# Mutations in a minibinder against Csm2

A methionine, with a greasy and flexible side chain, sits between a lysine and an isoleucine on a helix of the target, the bacterial CRISPR system Cms protein Csm2. Here a 70-residue minibinder is mutated, and each candidate is built on and compared with the running best. All structures are computed models, so every effect on binding is a prediction, not a measurement.

Target sequence: MVNYFYDDEDKQKIKVTLLEGKAKTWAKSFLDKTNTGKEKPLSSTQLRKFHFEVKNLEEGLKNKLKPDVEFARVRPLLKMIKSKAAYSCRTPGKDRKIPESFKKYIDEMIDNVHDYSDFKAFALCFEAVVGYFYGEGGK

Starting binder: DEAADAFFAGWDSGDPSEDEELFARALFHFIGSDDTADAIGFLEDLIREPELSPAQRRIARRILRRLRRQ

Modelled complex:
């Protein structure tokens, strides 16, 4: 046991809970209305902006002979995604563009991406979260 | 994408690399829904990111200067 995304040290077995139960829990947290009057739930527009950026990075890395070397080139872009989430969450109250739960998700996931294998797992986890977001009534 | 195309039309240093173009298009996508003040603040924070390459930092600075002139 040693990493966030995998059950094994060889990074062959993605933690299934990240694709199922935890993905659903995260998606529900983005739509949580218990803080009514403090912030609005995540919009599909904002979700799609962040998801498309991750997919663009993924496309740039597939089919590379040395993906770990190429992954080093995308690390600043992953930092850009965190910076955008932090900035989108800076305004207090109902003018906030994304809820703190989504910023927390982005921070937690990206902070645990250390190599290309982790990035692949993150992309799959994010895709699962997107699916649950729409399944939980996100719009 | 129109903003990125216009930006590179004024690019004086020759053709941008694939990585430079990807980075600039991602930036314009992220700031495209923001007002100018929000975009400026984001870029000011991004420029301080220590893992940005010199080329990426130059792109961010140039976009920032363009926005400040508006």
């Amino acid at each position: 046991m040693v990493n966030y995304f995998y059950d094994d040290e060889d990074k062959q077995k993605i933690k299934v809970t990240l694709l199922e139960g935890k993905a659903k829990t995260w998606a529900k947290s983005f739509l949580d209305k218990t803080n009514t009057g403090k912030e609005k739930p995540l919009s599909s527009t904002q979700l799609r902006k962040f998801h498309f950026e991750v997919k663009n990075l993924e496309e740039g890395l597939k089919n590379k002979l040395k993906p770990d070397v190429e992954f080093a080139r995308v690390r600043p872009l992953l930092k850009m995604i965190k910076s955008k989430a932090a900035y989108s969450c800076r305004t207090p109250g109902k003018d906030r563009k994304i809820p703190e739960s989504f910023k927390k998700y982005i921070d937690e996931m990206i902070d645990n991406v250390h190599d290309y294998s982790d990035f692949k797992a993150f992309a799959l986890c994010f895709e699962a979260v997107v699916g649950y977001f729409y399944g939980e009534g996100g719009k | 994408d129109e903003a990125a195309d216009a930006f590179f039309a004024g690019w004086d240093s020759g053709d941008p690399s694939e990585d430079e173009e990807l980075f600039a298009r991602a930036l314009f996508h992220f700031i495209g829904s923001d007002d100018t003040a929000d975009a400026i603040g984001f870029l000011e924070d991004l420029i301080r990111e220590p893992e940005l390459s010199p080329a990426q930092r130059r792109i961010a600075r140039r976009i920032l200067r363009r926005l400040r002139r508006q």

## Candidate 1: A37E

A37E is predicted to bind about as well as the starting design. It adds a negative charge to the binder's third helix, but neither version settles into a reliable position on the target, so there are no contacts to compare. The starting design remains the running best.

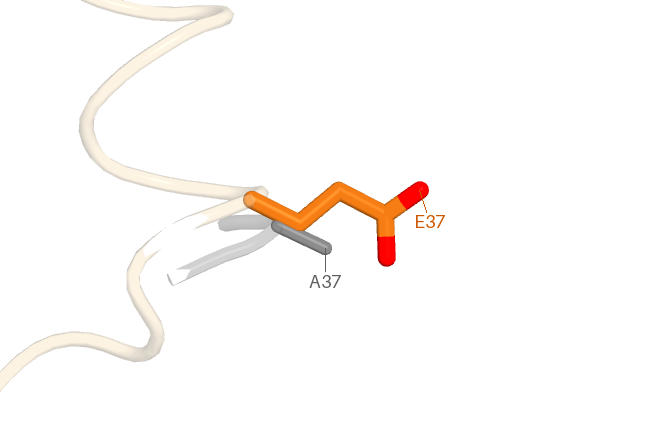
A37E, with no target residue near enough to draw; close-ups show the old side chain in gray, the new one in orange and target residues in blue. These views use one predicted model apiece and draw its polar contacts as dashes; a bond that most other predictions lack is treated as absent in the text.

## Candidate 2: F30L

With F30L, the binder is predicted to bind better. A defined pose emerges in which Leu30, on the binder's second helix, rests against the target's Glu53, Met80, Ile81 and Lys84 and hydrogen-bonds through its backbone to Lys49. A branched aliphatic side chain probably fits this spot more easily than a broad aromatic ring. F30L is carried forward.

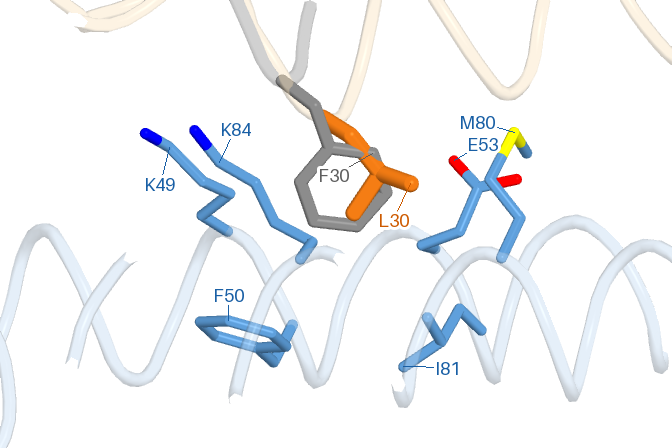
F30L with target residues Lys49, Phe50, Glu53, Met80, Ile81 and Lys84.

## Candidate 3: A26S

A26S is predicted to bind better and becomes the running best. The binder's Ala26, one helical turn from Leu30, only grazes the target's Glu53 and Met80. Serine hydrogen-bonds to Glu53 and lies against the target's Leu77. Its hydroxyl likely helps by giving the carboxylate a partner while adding little bulk.

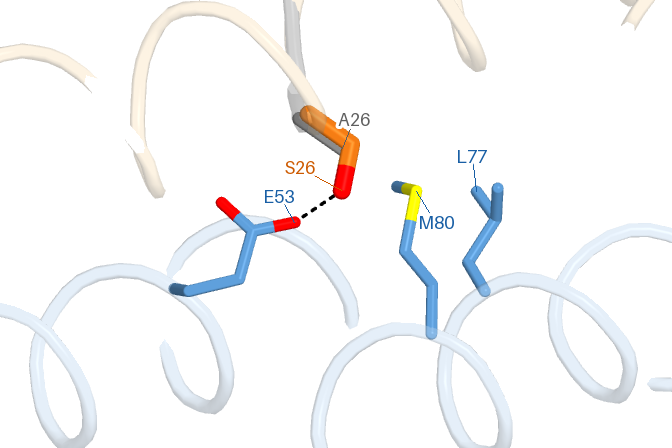
A26S with target residues Glu53, Leu77 and Met80.

## Candidate 4: S26P/F42L

The S26P/F42L candidate is predicted to bind worse and is set aside. The binder's Pro26 contacts the target's Leu57 and Leu77 but cannot donate a hydrogen bond to Glu53, and proline tends to distort helices. On the binder's third helix, Leu42 keeps the phenylalanine's contacts with the target's Ser83, Lys84 and Tyr87 and adds Met80. The pose shifts, and the salt bridge from binder Glu18 to target Arg73 breaks. Either mutation could be responsible.

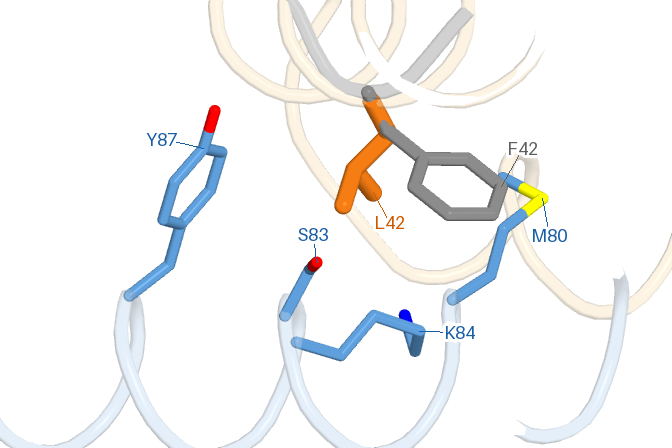
F42L with target residues Met80, Ser83, Lys84 and Tyr87, the old binder laid onto the new pose.

## Candidate 5: L30M/L46A

L30M/L46A is also predicted to bind worse, and neither mutation is kept. The binder's Met30 retains much of leucine's packing, but its backbone hydrogen-bonds to the target's Glu53 and Lys84 instead of Lys49. Ala46, on the binder's third helix, still reaches target Met80, though with a smaller side chain. The links from binder Ser26 to Glu53 and binder Glu18 to Arg73 disappear, suggesting that the pair unsettles the second helix.

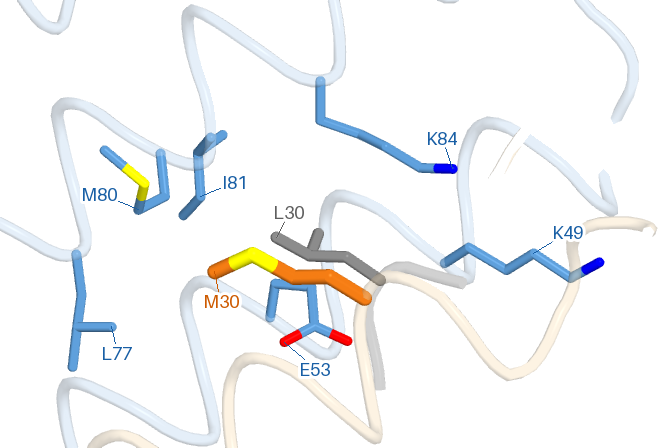
L30M with target residues Lys49, Glu53, Leu77, Met80, Ile81 and Lys84.

## Candidate 6: F28K

F28K gives a binder that is predicted to bind worse, so Phe28 stays. Neither side chain at this second-helix position makes lasting contact with the target, although the binder's adjacent His29 moves from target Phe52 to Asn56. The contacts do not clearly explain the loss; the ring may support the binder's own fold.

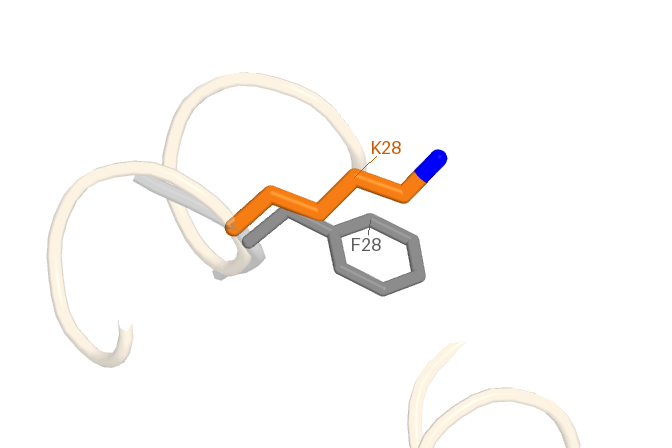
F28K, with no target residue near enough to draw.

## Candidate 7: L52F/Q56D

Together, L52F/Q56D are predicted to bind better, and both are carried forward. Leu52, in the loop after the binder's third helix, has no persistent target contact, whereas phenylalanine there lies against the target's Lys79 and Met80. The binder's Glu51 also comes to rest on Lys79. Position 56, in the binder's fourth helix, only brushes target Pro76 before and after. The ring's added nonpolar contact is a plausible cause, but it is not tested alone.

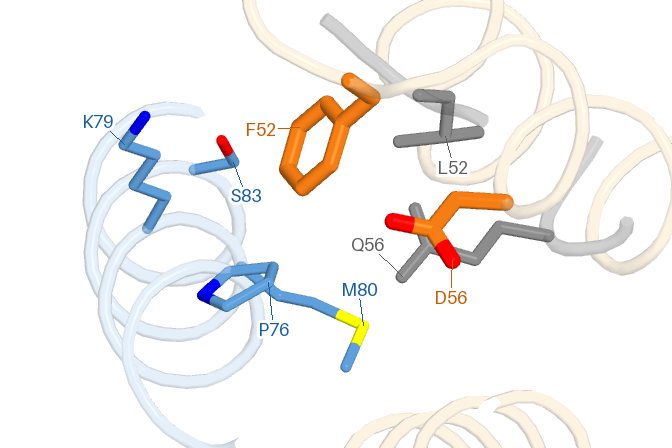
L52F/Q56D with target residues Pro76, Lys79, Met80 and Ser83.

## Candidate 8: E2P/E49D

Adding E2P/E49D yields a new running best, predicted to bind better. Position 2, in the binder's first helix, stays clear of the target as either residue. At binder loop position 49, glutamate's hydrogen bond to target Ser83 gives way to a salt bridge between aspartate and target Lys79. The shorter acid may be better placed for that charge, although a contribution from proline cannot be excluded.

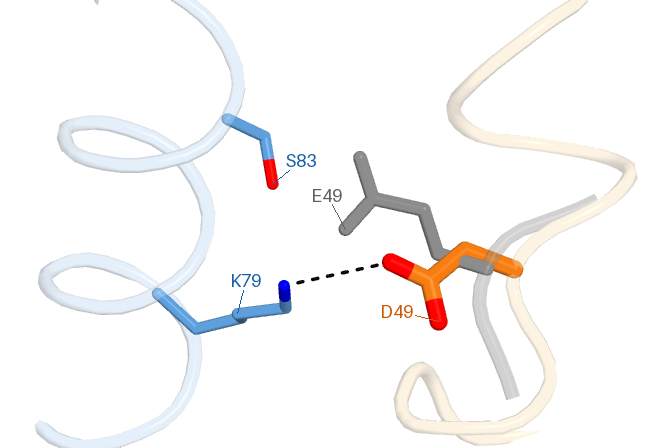
E49D with target residues Lys79 and Ser83.

## Candidate 9: L30Q

L30Q is predicted to bind worse. The binder's Gln30 preserves the backbone hydrogen bond to target Lys49 and the packing against Glu53, Met80 and Lys84, but loses Ile81. Binder Ser26 also lets go of target Glu53, and binder Glu18 of target Lys64. A polar amide seems poorly suited to the greasy surface of Met80 and Ile81, and leucine is retained.

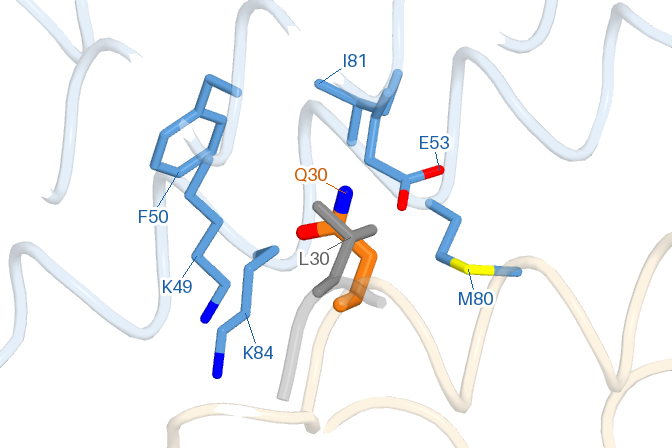
L30Q with target residues Lys49, Phe50, Glu53, Met80, Ile81 and Lys84.

## Candidate 10: E18A/F42Y

With E18A/F42Y, the design is predicted to bind worse, leaving the running best unchanged. Glu18, on the binder's second helix, forms salt bridges with the target's Lys64 and Arg73; alanine merely skims Arg73. The binder's Tyr42 keeps the ring's packing and adds hydrogen bonds to target Ser83 and the Met80 backbone, while binder Leu30 and Ser33 lose theirs to target Lys49. The lost charge pairing may outweigh the new bonds, but the two mutations cannot be separated.

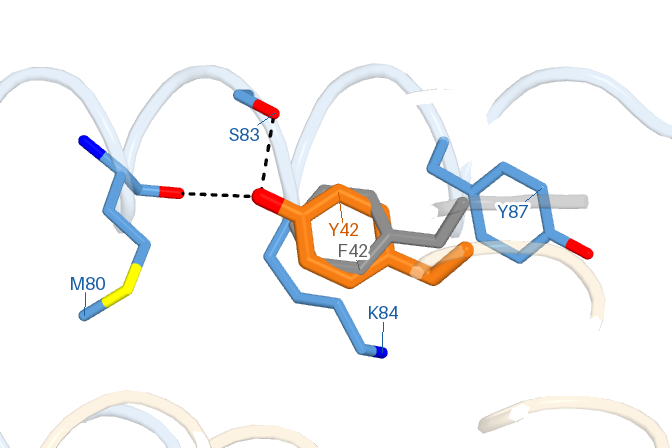
F42Y with target residues Met80, Ser83, Lys84 and Tyr87.

## Candidate 11: D34N/F52Y

D34N/F52Y is predicted to bind far worse and is dropped. Asp34, in the loop after the binder's second helix, pairs with the target's Lys49 and Lys84, whereas neutral asparagine hardly reaches Lys84. The binder's Tyr52 still lies on target Lys79 and Met80 and gains hydrogen bonds to their backbones and to Ser83. Binder Leu30 and Ser33 again release Lys49. Removing the charge between the lysines is a likely cost, though the tyrosine may share the blame.

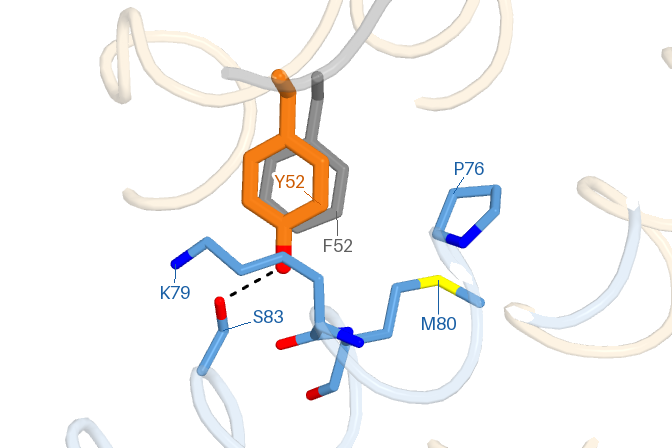
F52Y with target residues Pro76, Lys79, Met80 and Ser83.

## Candidate 12: E18K/S33L

The combination E18K/S33L is predicted to bind worse and is not kept. The binder's Lys18 brings a positive charge toward the target's Lys64 and Arg73, forfeiting the salt bridges and only grazing Arg73. In the binder loop, leucine at 33 gives up serine's hydrogen bond to target Lys49 and finds no stable replacement. The result agrees with a preference for an acid at 18, without isolating it.

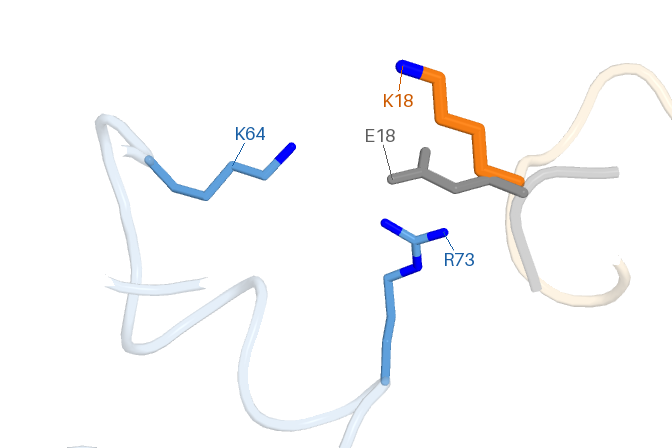
E18K with target residues Lys64 and Arg73.

## Candidate 13: D34E/G41N

Carrying D34E/G41N, the binder is predicted to bind far worse, and both mutations are discarded. Its Glu34 keeps the negative charge but pairs with the target's Lys84 and Lys97, abandoning Lys49. Asn41, on the binder's third helix, presses against target Tyr87, which glycine scarcely meets. Hydrogen bonds from binder Ser26 to Glu53 and binder Leu30 to Lys49 vanish. The reach of the acid at 34 may matter as well as its charge, or the added bulk at 41 may displace the binder.

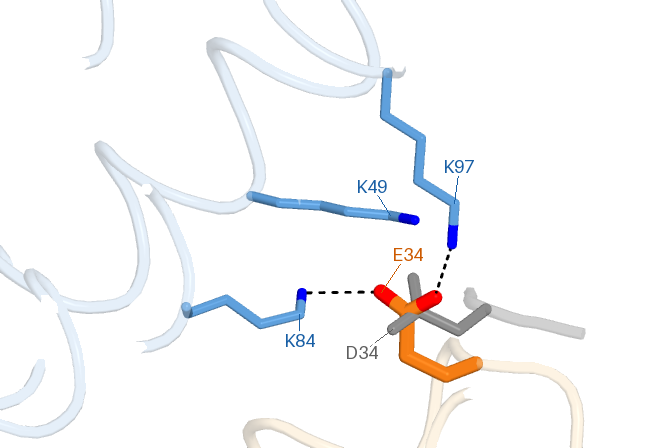
D34E with target residues Lys49, Lys84 and Lys97.

## Candidate 14: L43A

L43A is predicted to bind better and is carried forward. Neither residue at this third-helix position holds a contact with the target, so the effect is presumably indirect, perhaps through how the binder's helices settle together. The binder's Phe42 gains target Met80, its Asp38 replaces Asp45 against target Tyr87, and its Gly32 backbone takes over from Ser33 in hydrogen-bonding to target Lys49.

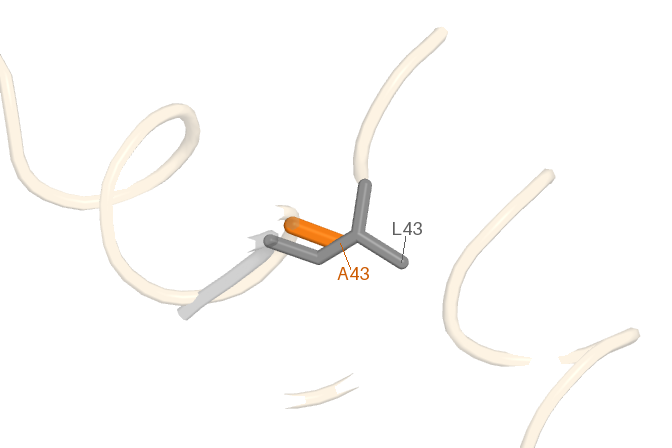
L43A, with no target residue near enough to draw.

## Candidate 15: F23M

F23M is predicted to bind far worse, so phenylalanine stays. Both side chains, on the binder's second helix, contact the target's Leu77 and Met80. With methionine, however, binder Ser26 leaves Met80, binder Gly32 leaves Lys49 and binder Asp38 leaves Tyr87. These changes do not fully explain so large a drop, but a rigid ring may fill the space and brace the interface better than a flexible chain.

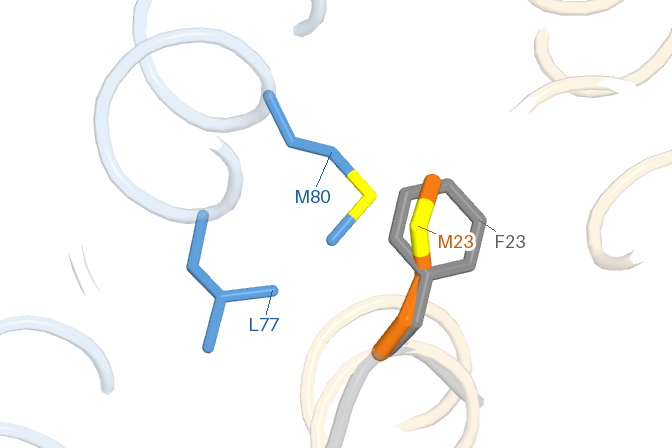
F23M with target residues Leu77 and Met80.

## Candidate 16: L27M/L46T

L27M/L46T is predicted to bind worse and is set aside. Met27, on the binder's second helix, contacts target Met80 as leucine does. The binder's smaller, more polar Thr46 loses Met80 and only brushes target Ser83. Binder His29 gains a hydrogen bond to target Glu53, but binder Ser26, Gly32 and Asp38 lose the same contacts as with F23M. Thinner nonpolar cover over Met80 may contribute, though neither mutation is tested alone.

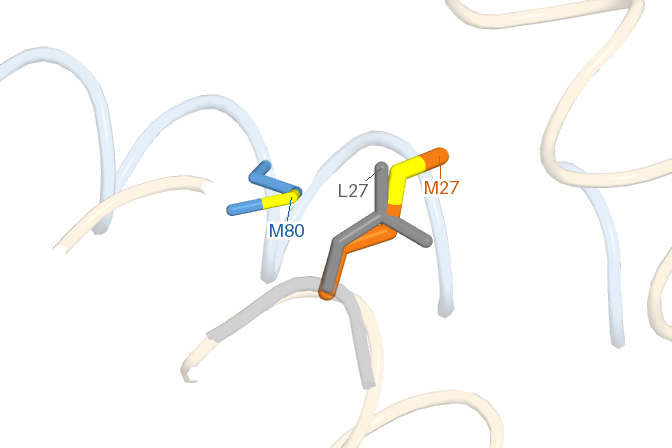
L27M with target residue Met80.

## The final design: E2P/A26S/F30L/L43A/E49D/L52F/Q56D

The overall best is candidate 14. It is predicted to bind far better than the starting design, and its interface is modelled with confidence.

Final binder: DPAADAFFAGWDSGDPSEDEELFARSLFHLIGSDDTADAIGFAEDLIRDPEFSPADRRIARRILRRLRRQ

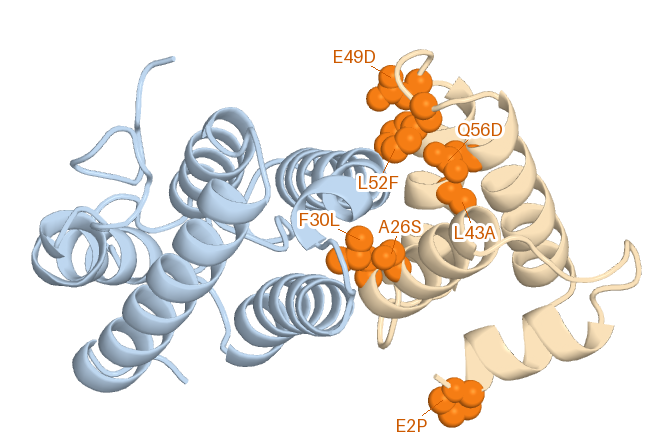
The final complex, with the target in pale blue, the binder in pale orange and side chains that differ from the start as orange spheres.

## What the predictions favor against Csm2

The predictions favor a nonpolar cluster around the target's Met80, supplied by the binder's Phe23, Leu27, Leu30, Phe42, Leu46 and Phe52. Single mutations give the clearest support for phenylalanine at binder position 23, leucine at 30 and serine at 26, where a small hydrogen-bond donor meets target Glu53. Away from the interface, they favor phenylalanine at 28 and alanine at 43. The preferences at 27, 42, 46 and 52 rest on paired mutations and are less certain.

Around this cluster, the models favor acids facing the target's basic rim. Binder Glu18 pairs with target Lys64 and Arg73, Asp19 with Arg73, Asp34 with Lys49 and Lys84, Asp38 with Lys97, Asp45 with Arg90, and Asp49 and Glu51 with Lys79. The binder's backbone at 29, 30 and 32 also holds target Lys49.

Mutations to avoid on this evidence are methionine at binder position 23, lysine at 28, and glutamine or phenylalanine at 30. Paired mutations also caution against proline at 26, shrinking Leu46, removing the acid at 18, and neutralizing or lengthening Asp34. Extra hydrogen bonds from tyrosine at 42 or 52 do not rescue candidates that give up salt bridges to the target's basic residues.